The target is UPF0248 protein ENV88_05920 from Thermofilaceae.

Target sequence: MKDFFSRVLWDSSLDREKVWVRYISRGSARGYEEFTGADVLRVARDGVVVSKGSAEKYIPYHRIVEIRYGGKEGRVIFLKSEGIYGFRP

Starting minibinder: SRNVRREARQFRRILRQNGYSDRQFARAMRIVIEIYESLASYMGGRRPSPAQLRRAVRLTRYNLRALGIRLPDEAFRVARRLFEALFAQ

A model of the two together, with the target as the first chain:
């Protein structure tokens, strides 16, 4: 997971805006939230820091349940097998 | 290294001159190190390009703004030298 987000930050061949990520967020109305690769501020050992409005949010890797390239309808990069939410393409 | 410590002292001086505490300096340095580590991991022993170093500095500015820390351009020239020193050690 850390190596993937490092590519998002540093690999110019990737279109960061096309990286779509969904994660568990119990404080949200739907129980999950999302961000794009363009929101990534820095990559830590156990999580990623993203821009949310005028602030930042730390998202541990274990809360990430889905990554796609090409937006929300794009190619699956990561799908947490046997996930609590059972998401299907 | 001695070069990293020298640039870190300069960075601390600029933060203090702009009204920021040593606690805020420690947070800022943690951000620089996290960005350095993600780029170093991505590079796998290769030296970063000038463009990658400019992006590392840009990410530092964005991360600090998300913490409410706004600094003059001098600080980011020091941050550039900090990254250079970190990659030279």
């Amino acid at each position: 997971m850390k190596d993937f987000f490092s590519r998002v930050l540093w690999d110019s061949s990737l279109d960061r805006e096309k990286v779509w990520v969904r994660y568990i967020s119990r404080g949200s109305a739907r129980g999950y939230e999302e961000f794009t690769g363009a929101d990534v501020l820095r990559v830590a050992r156990d999580g990623v820091v993203v821009s949310k409005g005028s602030a930042e949010k730390y998202i541990p890797y274990h809360r990430i349940v889905e990554i796609r390239y090409g937006g929300k309808e794009g190619r699956v990069i990561f799908l947490k097998s046997e996930g609590i939410y059972g998401f299907r393409p | 290294s001695r070069n990293v410590r020298r640039e870190a002292r300069q960075f601390r001086r600029i933060l203090r001159q702009n009204g920021y505490s040593d606690r805020q300096f420690a947070r800022a340095m943690r951000i620089v190190i996290e960005i350095y580590e993600s780029l170093a991991s991505y590079m796998g022993g290769r030296r970063p390009s000038p463009a990658q170093l400019r992006r590392a500095v840009r990410l530092t500015r964005y991360n600090l703004r998300a913490l409410g820390i706004r600094l003059p351009d001098e600080a980011f020239r020091v941050a550039r030298r900090l990254f250079e020193a970190l990659f030279a050690q």

All structures and outcomes here were predicted by computer, and none was measured in an experiment.

## Round 1: Tyr42Met

Tyr42Met, in the binder's second helix, came out behind the starting design in the prediction. The tyrosine had rested against target Ser6, Arg7, Trp10 and Asp11, and methionine reached all of these except Ser6. A flexible chain probably covered this patch less well than a broad aromatic ring. The starting design remained the parent sequence.

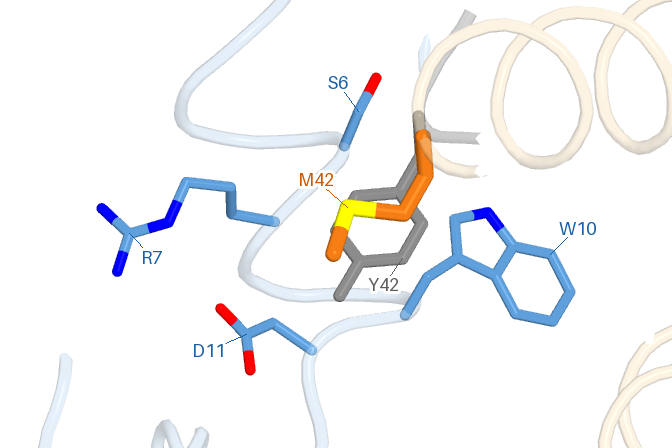
Tyr42Met beside target Ser6, Arg7, Trp10 and Asp11, with the old side chain gray, the new one orange and target residues blue. Here and below, any dashes link polar atoms that lie close in one sampled model; the text goes by what most predictions agree on, which may be fewer bonds.

## Round 2: Ile31Met and Ile35Leu

With Ile31Met and Ile35Leu together in helix 2, predicted affinity was much higher. Met31 lay against target Arg42, as isoleucine had. Ile35 had pressed on target Trp10, whereas Leu35 only grazed Trp10, Leu41 and Arg42, and binder Ser38 now fitted against Trp10.

These small shifts hardly explain so large a gain. Removing two β-branched residues may have favored the helix, but neither replacement can be credited alone. Both entered the parent sequence.

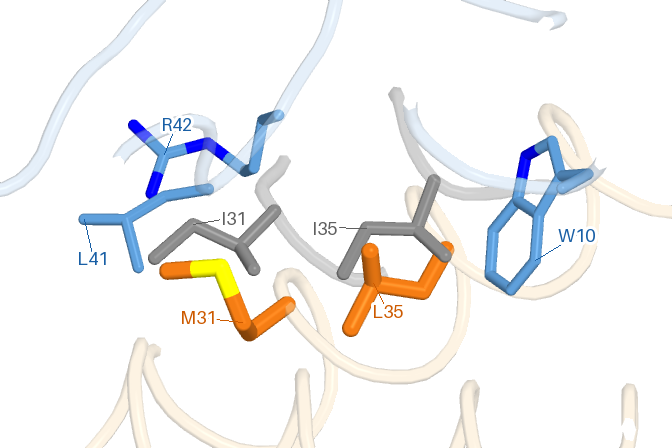
Ile31Met and Ile35Leu with target Trp10, Leu41 and Arg42.

## Round 3: Tyr42Val

Tyr42Val fell far behind the parent sequence in the prediction. Valine still met target Ser6 and Trp10 but no longer reached Arg7 or Asp11. Binder Leu35 and Tyr62 gained contacts, while the losses included Ser38's packing against target Trp10 and a hydrogen bond from binder Gln52 to that residue's backbone. Like methionine, valine seemed unable to span the surface that the ring covered, and tyrosine was kept.

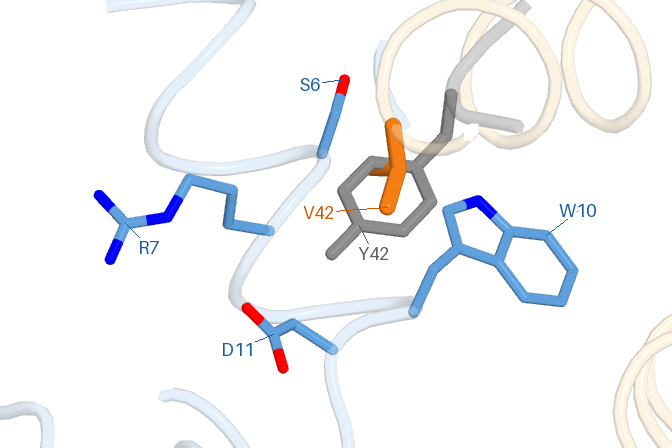
Tyr42Val with target Ser6, Arg7, Trp10 and Asp11.

## Round 4: Leu67Phe

Predicted affinity was lower with Leu67Phe in helix 3. Leucine had only brushed target Glu56, and phenylalanine lay against it more fully. The added contact did not help, perhaps because an aromatic face is a poor partner for a carboxylate that prefers water. Leucine stayed.

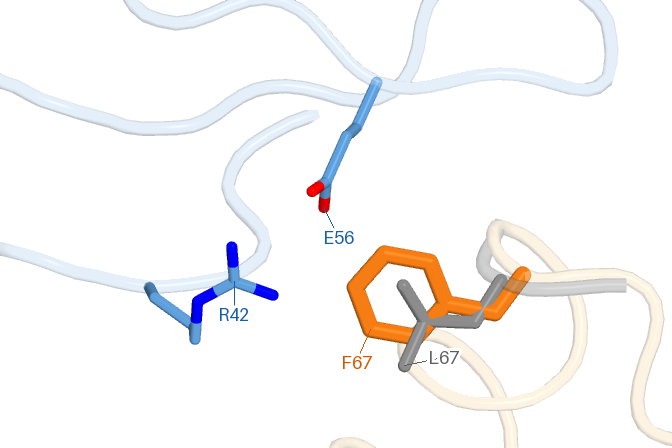
Leu67Phe near target Arg42 and Glu56.

## Round 5: Tyr62Arg

Tyr62Arg, also in helix 3, came out far ahead in the prediction. Tyrosine had made only glancing contact with target Leu41. Arginine lay along that leucine and hydrogen-bonded to the backbone of target Ala38. It probably suited the site because its aliphatic stem could cover a hydrophobic side chain while its tip reached a carbonyl.

Elsewhere, binder Leu35 gained packing against target Arg42 as binder Asn63 lost it, and binder Ser38 and Gln52 each loosened their contact with target Trp10. Arg62 joined the parent sequence.

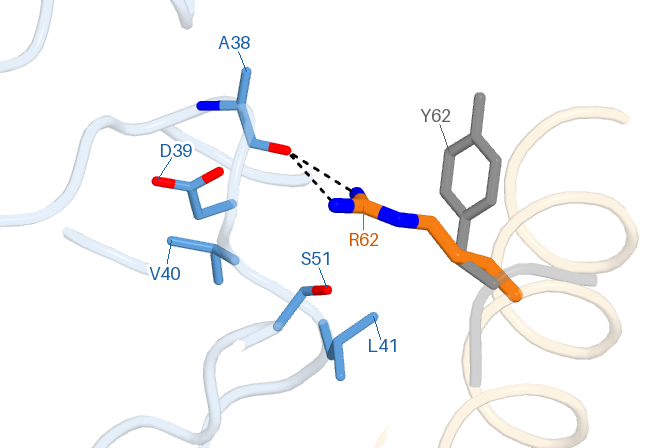
Tyr62Arg with target Ala38, Asp39, Val40, Leu41 and Ser51.

## Round 6: Met31Trp

Met31Trp gave much lower predicted affinity. Tryptophan met target Arg42 just as methionine had, but neighboring binder Leu35 lost its contact with that arginine. The contacts of binder Ser38, Gln52 and Asn63 that had disappeared in the previous round returned without rescuing the design. The bulky indole may have altered how helix 2 sat against the target, and it was not kept.

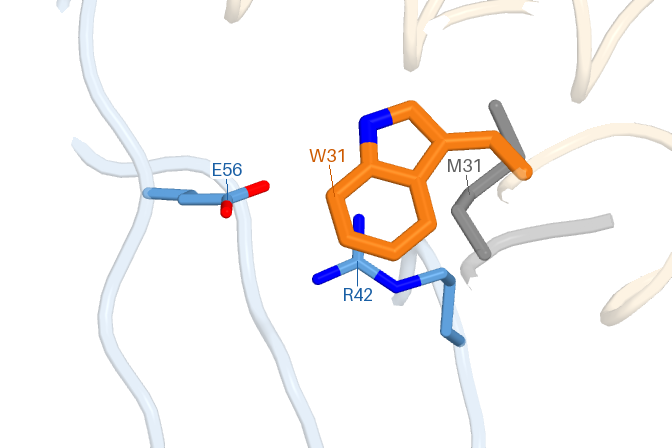
Met31Trp beside target Arg42 and Glu56.

## Round 7: Met31Glu

The prediction put Met31Glu far behind the parent sequence. Glutamate kept the contact with target Arg42 and added a salt bridge, but it also brought negative charge close to target Glu56. Arg42 meanwhile lost its packing with binder Leu35 and its hydrogen bond with binder Asn63. Repulsion and the disturbed contacts plausibly cost more than the new ion pair supplied. The parent sequence was unchanged.

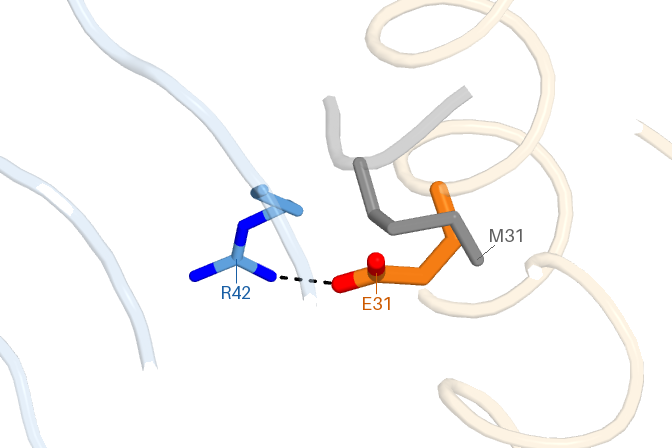
Met31Glu beside target Arg42.

## Round 8: Met31Asp and Ala56Met

Met31Asp in helix 2, paired with Ala56Met in helix 3, sharply lowered predicted affinity. The short aspartate scarcely reached target Arg42, while Met56 sat against target Trp10 as alanine had. Binder Glu34 and Leu35 both lost packing with Arg42, and binder Asn63 lost its hydrogen bond to the backbone of target Leu41.

The weakening around Arg42 could reflect the aspartate, though crowding by Met56 could also have shifted the helices. Neither replacement was retained.

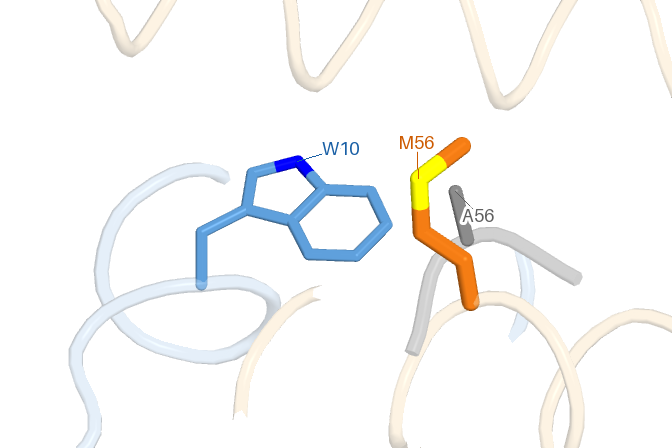
Ala56Met beside target Trp10.

## Round 9: Ala79Leu

Ala79Leu, in helix 4, came out far behind in the prediction. Neither side chain had a lasting contact with the target, so the effect was presumably indirect. Binder Glu34 lost packing with target Arg42, as did binder Arg55 with target Trp10, although binder Gln52 and Asn63 gained contacts. A larger residue may have strained the helical bundle behind the binding face. Alanine was kept.

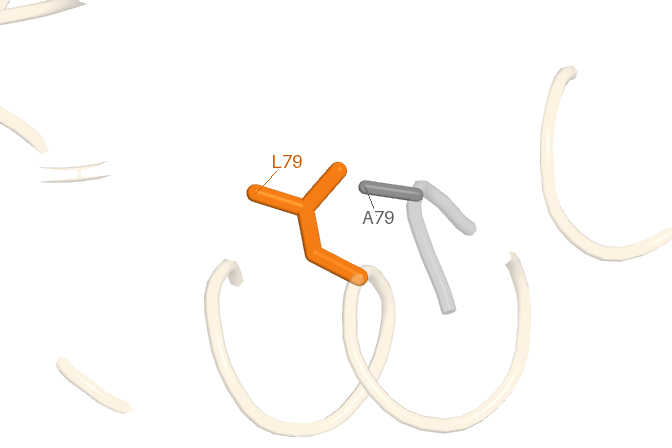
Ala79Leu, with no target residue near enough to be drawn.

## Round 10: Met31Asp and Arg62Trp

Combining Met31Asp with Arg62Trp left predicted affinity far below that of the parent sequence. Asp31 had no consistent contact with the target, and target Arg42 also lost its packing with binder Glu34 and Leu35 and its salt bridge to Glu34. Trp62 covered target Leu41 and Ser51 but lacked arginine's hydrogen bond to target Ala38. Both sites gave up polar interactions, so either replacement could have contributed, and both were dropped.

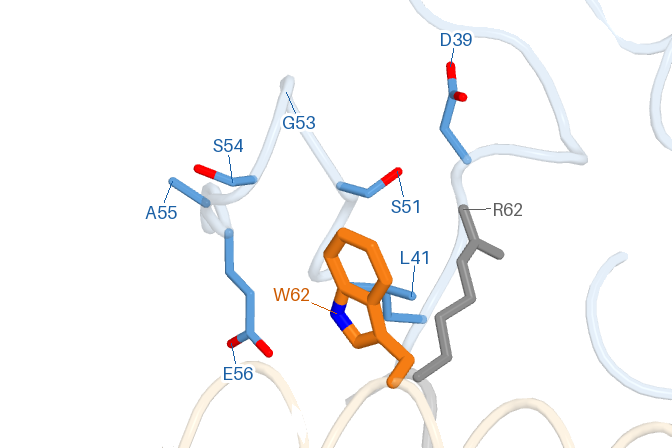
Arg62Trp among target residues including Asp39, Leu41, Ser51 and Glu56.

## Round 11: Leu35Tyr

With Leu35Tyr, the design finished far behind in the prediction. Tyrosine preserved leucine's contacts with target Trp10 and Arg42 and added a hydrogen bond to the backbone of target Leu41. However, binder Met31 and Glu34 no longer lay against Arg42, and the Glu34 salt bridge broke. The longer ring appeared to gain its own bond by separating Arg42 from its other partners. Leucine remained in place.

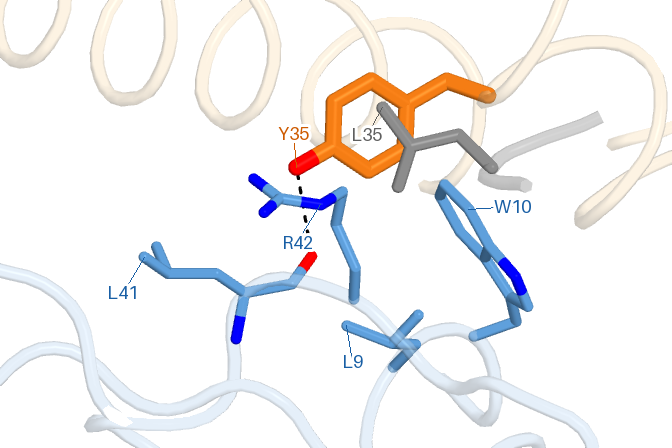
Leu35Tyr with target Leu9, Trp10, Leu41 and Arg42.

## Round 12: Leu35Tyr and Ala66Asn

When Leu35Tyr came with Ala66Asn in helix 3, predicted affinity was again much lower than for the parent sequence. Tyr35 made the same backbone bond, and binder Glu34 again lost its hold on target Arg42. Asn66 leaned on target Glu56, which alanine had only skimmed. Binder Arg62 gained a hydrogen bond to target Ser51, while binder Asn63 lost its bond to target Leu41. The asparagine evidently did not offset the disruption seen with tyrosine alone, and the pair was discarded.

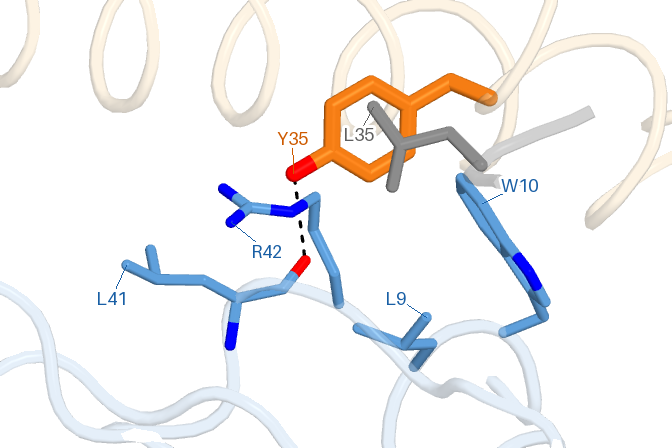
Leu35Tyr in the paired variant, with target Leu9, Trp10, Leu41 and Arg42.

## Round 13: Met31Ala

Met31Ala came out ahead in the prediction. Even a methyl group maintained contact with target Arg42, and binder Leu67 now settled against target Glu56. Alongside the tryptophan and acidic variants, this suggested that a small, uncharged residue left Arg42 room to meet its other partners. Alanine's strong preference for helices may also have helped. Ala31 became part of the parent sequence.

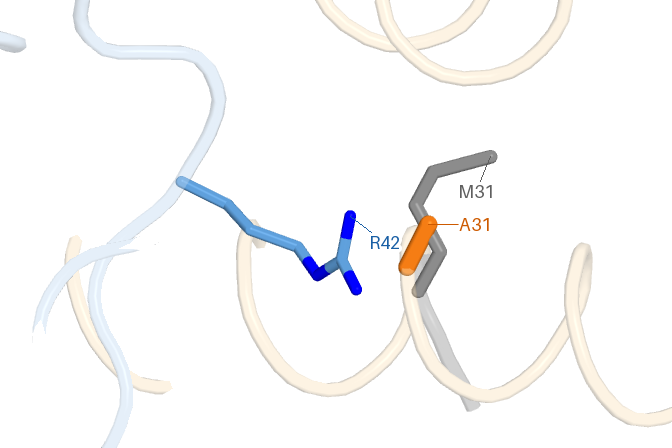
Met31Ala beside target Arg42.

## Round 14: Leu35Ser and Ser41Arg

Leu35Ser and Ser41Arg, both in helix 2, together lowered predicted affinity. Ser35 made only faint contact with target Trp10 and Arg42, where leucine had fitted against both. Binder Ser41 had hardly reached target Asp3, and arginine formed a salt bridge with it but also lay against the like-charged target Lys2. Lost hydrophobic packing, repulsion or both may have outweighed the bridge. Neither replacement was carried forward.

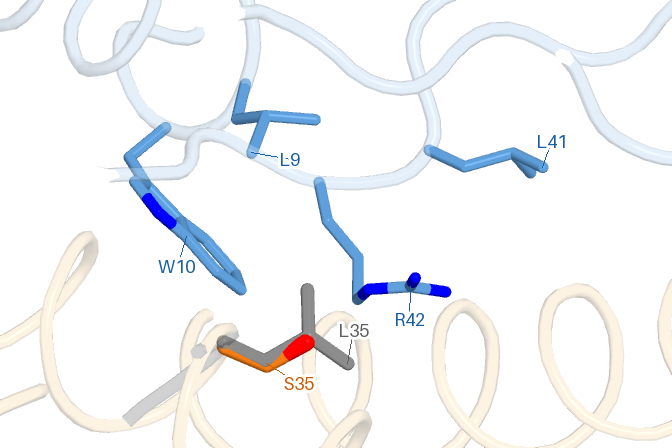
Leu35Ser with target Leu9, Trp10, Leu41 and Arg42.

## Round 15: Arg55Ile and Ala66Phe

Arg55Ile with Ala66Phe, both in helix 3, came out about level in the prediction. Isoleucine stayed against target Trp10, giving up arginine's hydrogen bond to the backbone of target Leu9 but removing a positive charge near target Arg16. Phe66 spread over target Leu41, Ser51, Ser54 and Ala55, a region alanine had scarcely reached. Gains and losses may have cancelled, or both replacements may have mattered little. The parent sequence stood.

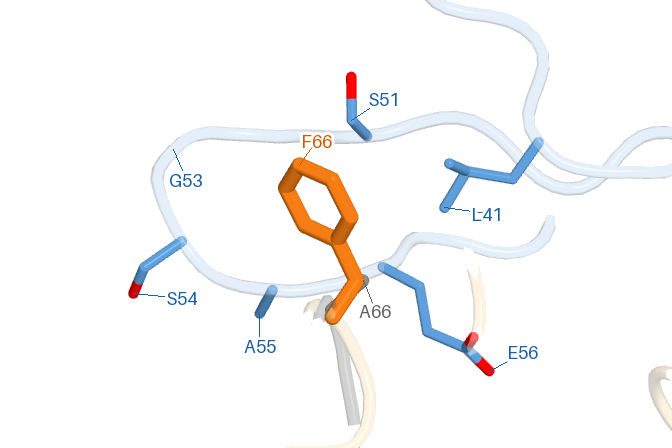
Ala66Phe among target residues including Leu41, Ser51, Ser54 and Ala55.

## Round 16: Gln52Met

Gln52Met in helix 3 left predicted affinity essentially unchanged. Both side chains only brushed target Trp10, consistent with a peripheral position that contributed little. Glutamine was retained.

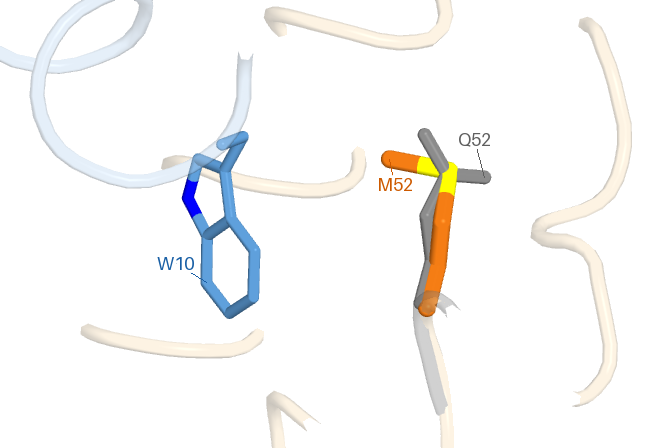
Gln52Met near target Trp10.

## The resulting design

The best design came from round 13 and ranked far ahead of the start in the prediction. It carried Ile31Ala, Ile35Leu and Tyr62Arg.

Final sequence: SRNVRREARQFRRILRQNGYSDRQFARAMRAVIELYESLASYMGGRRPSPAQLRRAVRLTRRNLRALGIRLPDEAFRVARRLFEALFAQ

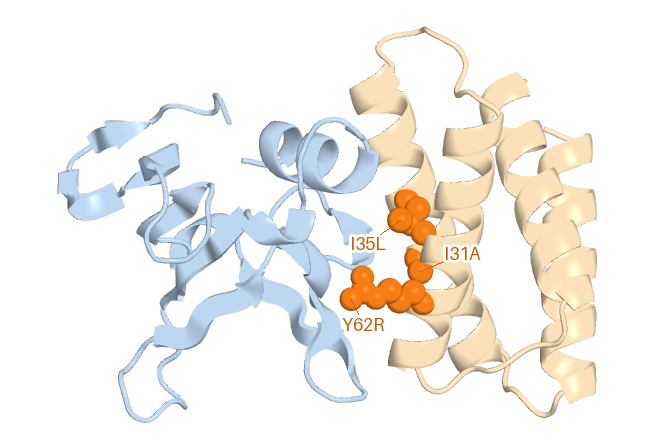
The whole final complex, with the target pale blue, the binder pale orange and side chains that differ from the start as orange spheres.

The predictions favored a binder that surrounded target Trp10 with Leu35, Leu39, Tyr42, Arg55, Ala56 and Leu59, plus a hydrogen bond from Ser38. At binder position 42, the aromatic tyrosine did better than methionine or valine. At position 35, they favored a medium hydrophobic residue that reached both Trp10 and Arg42 of the target.

Around target Leu41 and Arg42, the favored binder had a small neutral residue at 31, a salt bridge from Glu34, hydrogen bonds from Asn63, and an arginine at 62 reaching the backbone of target Ala38. The predictions argued against tryptophan or acidic residues at binder position 31, tyrosine at 35, phenylalanine at 67 and leucine at 79. Above all, they favored preserving the existing contacts of target Arg42 over adding a hydrogen bond or salt bridge that disturbed them.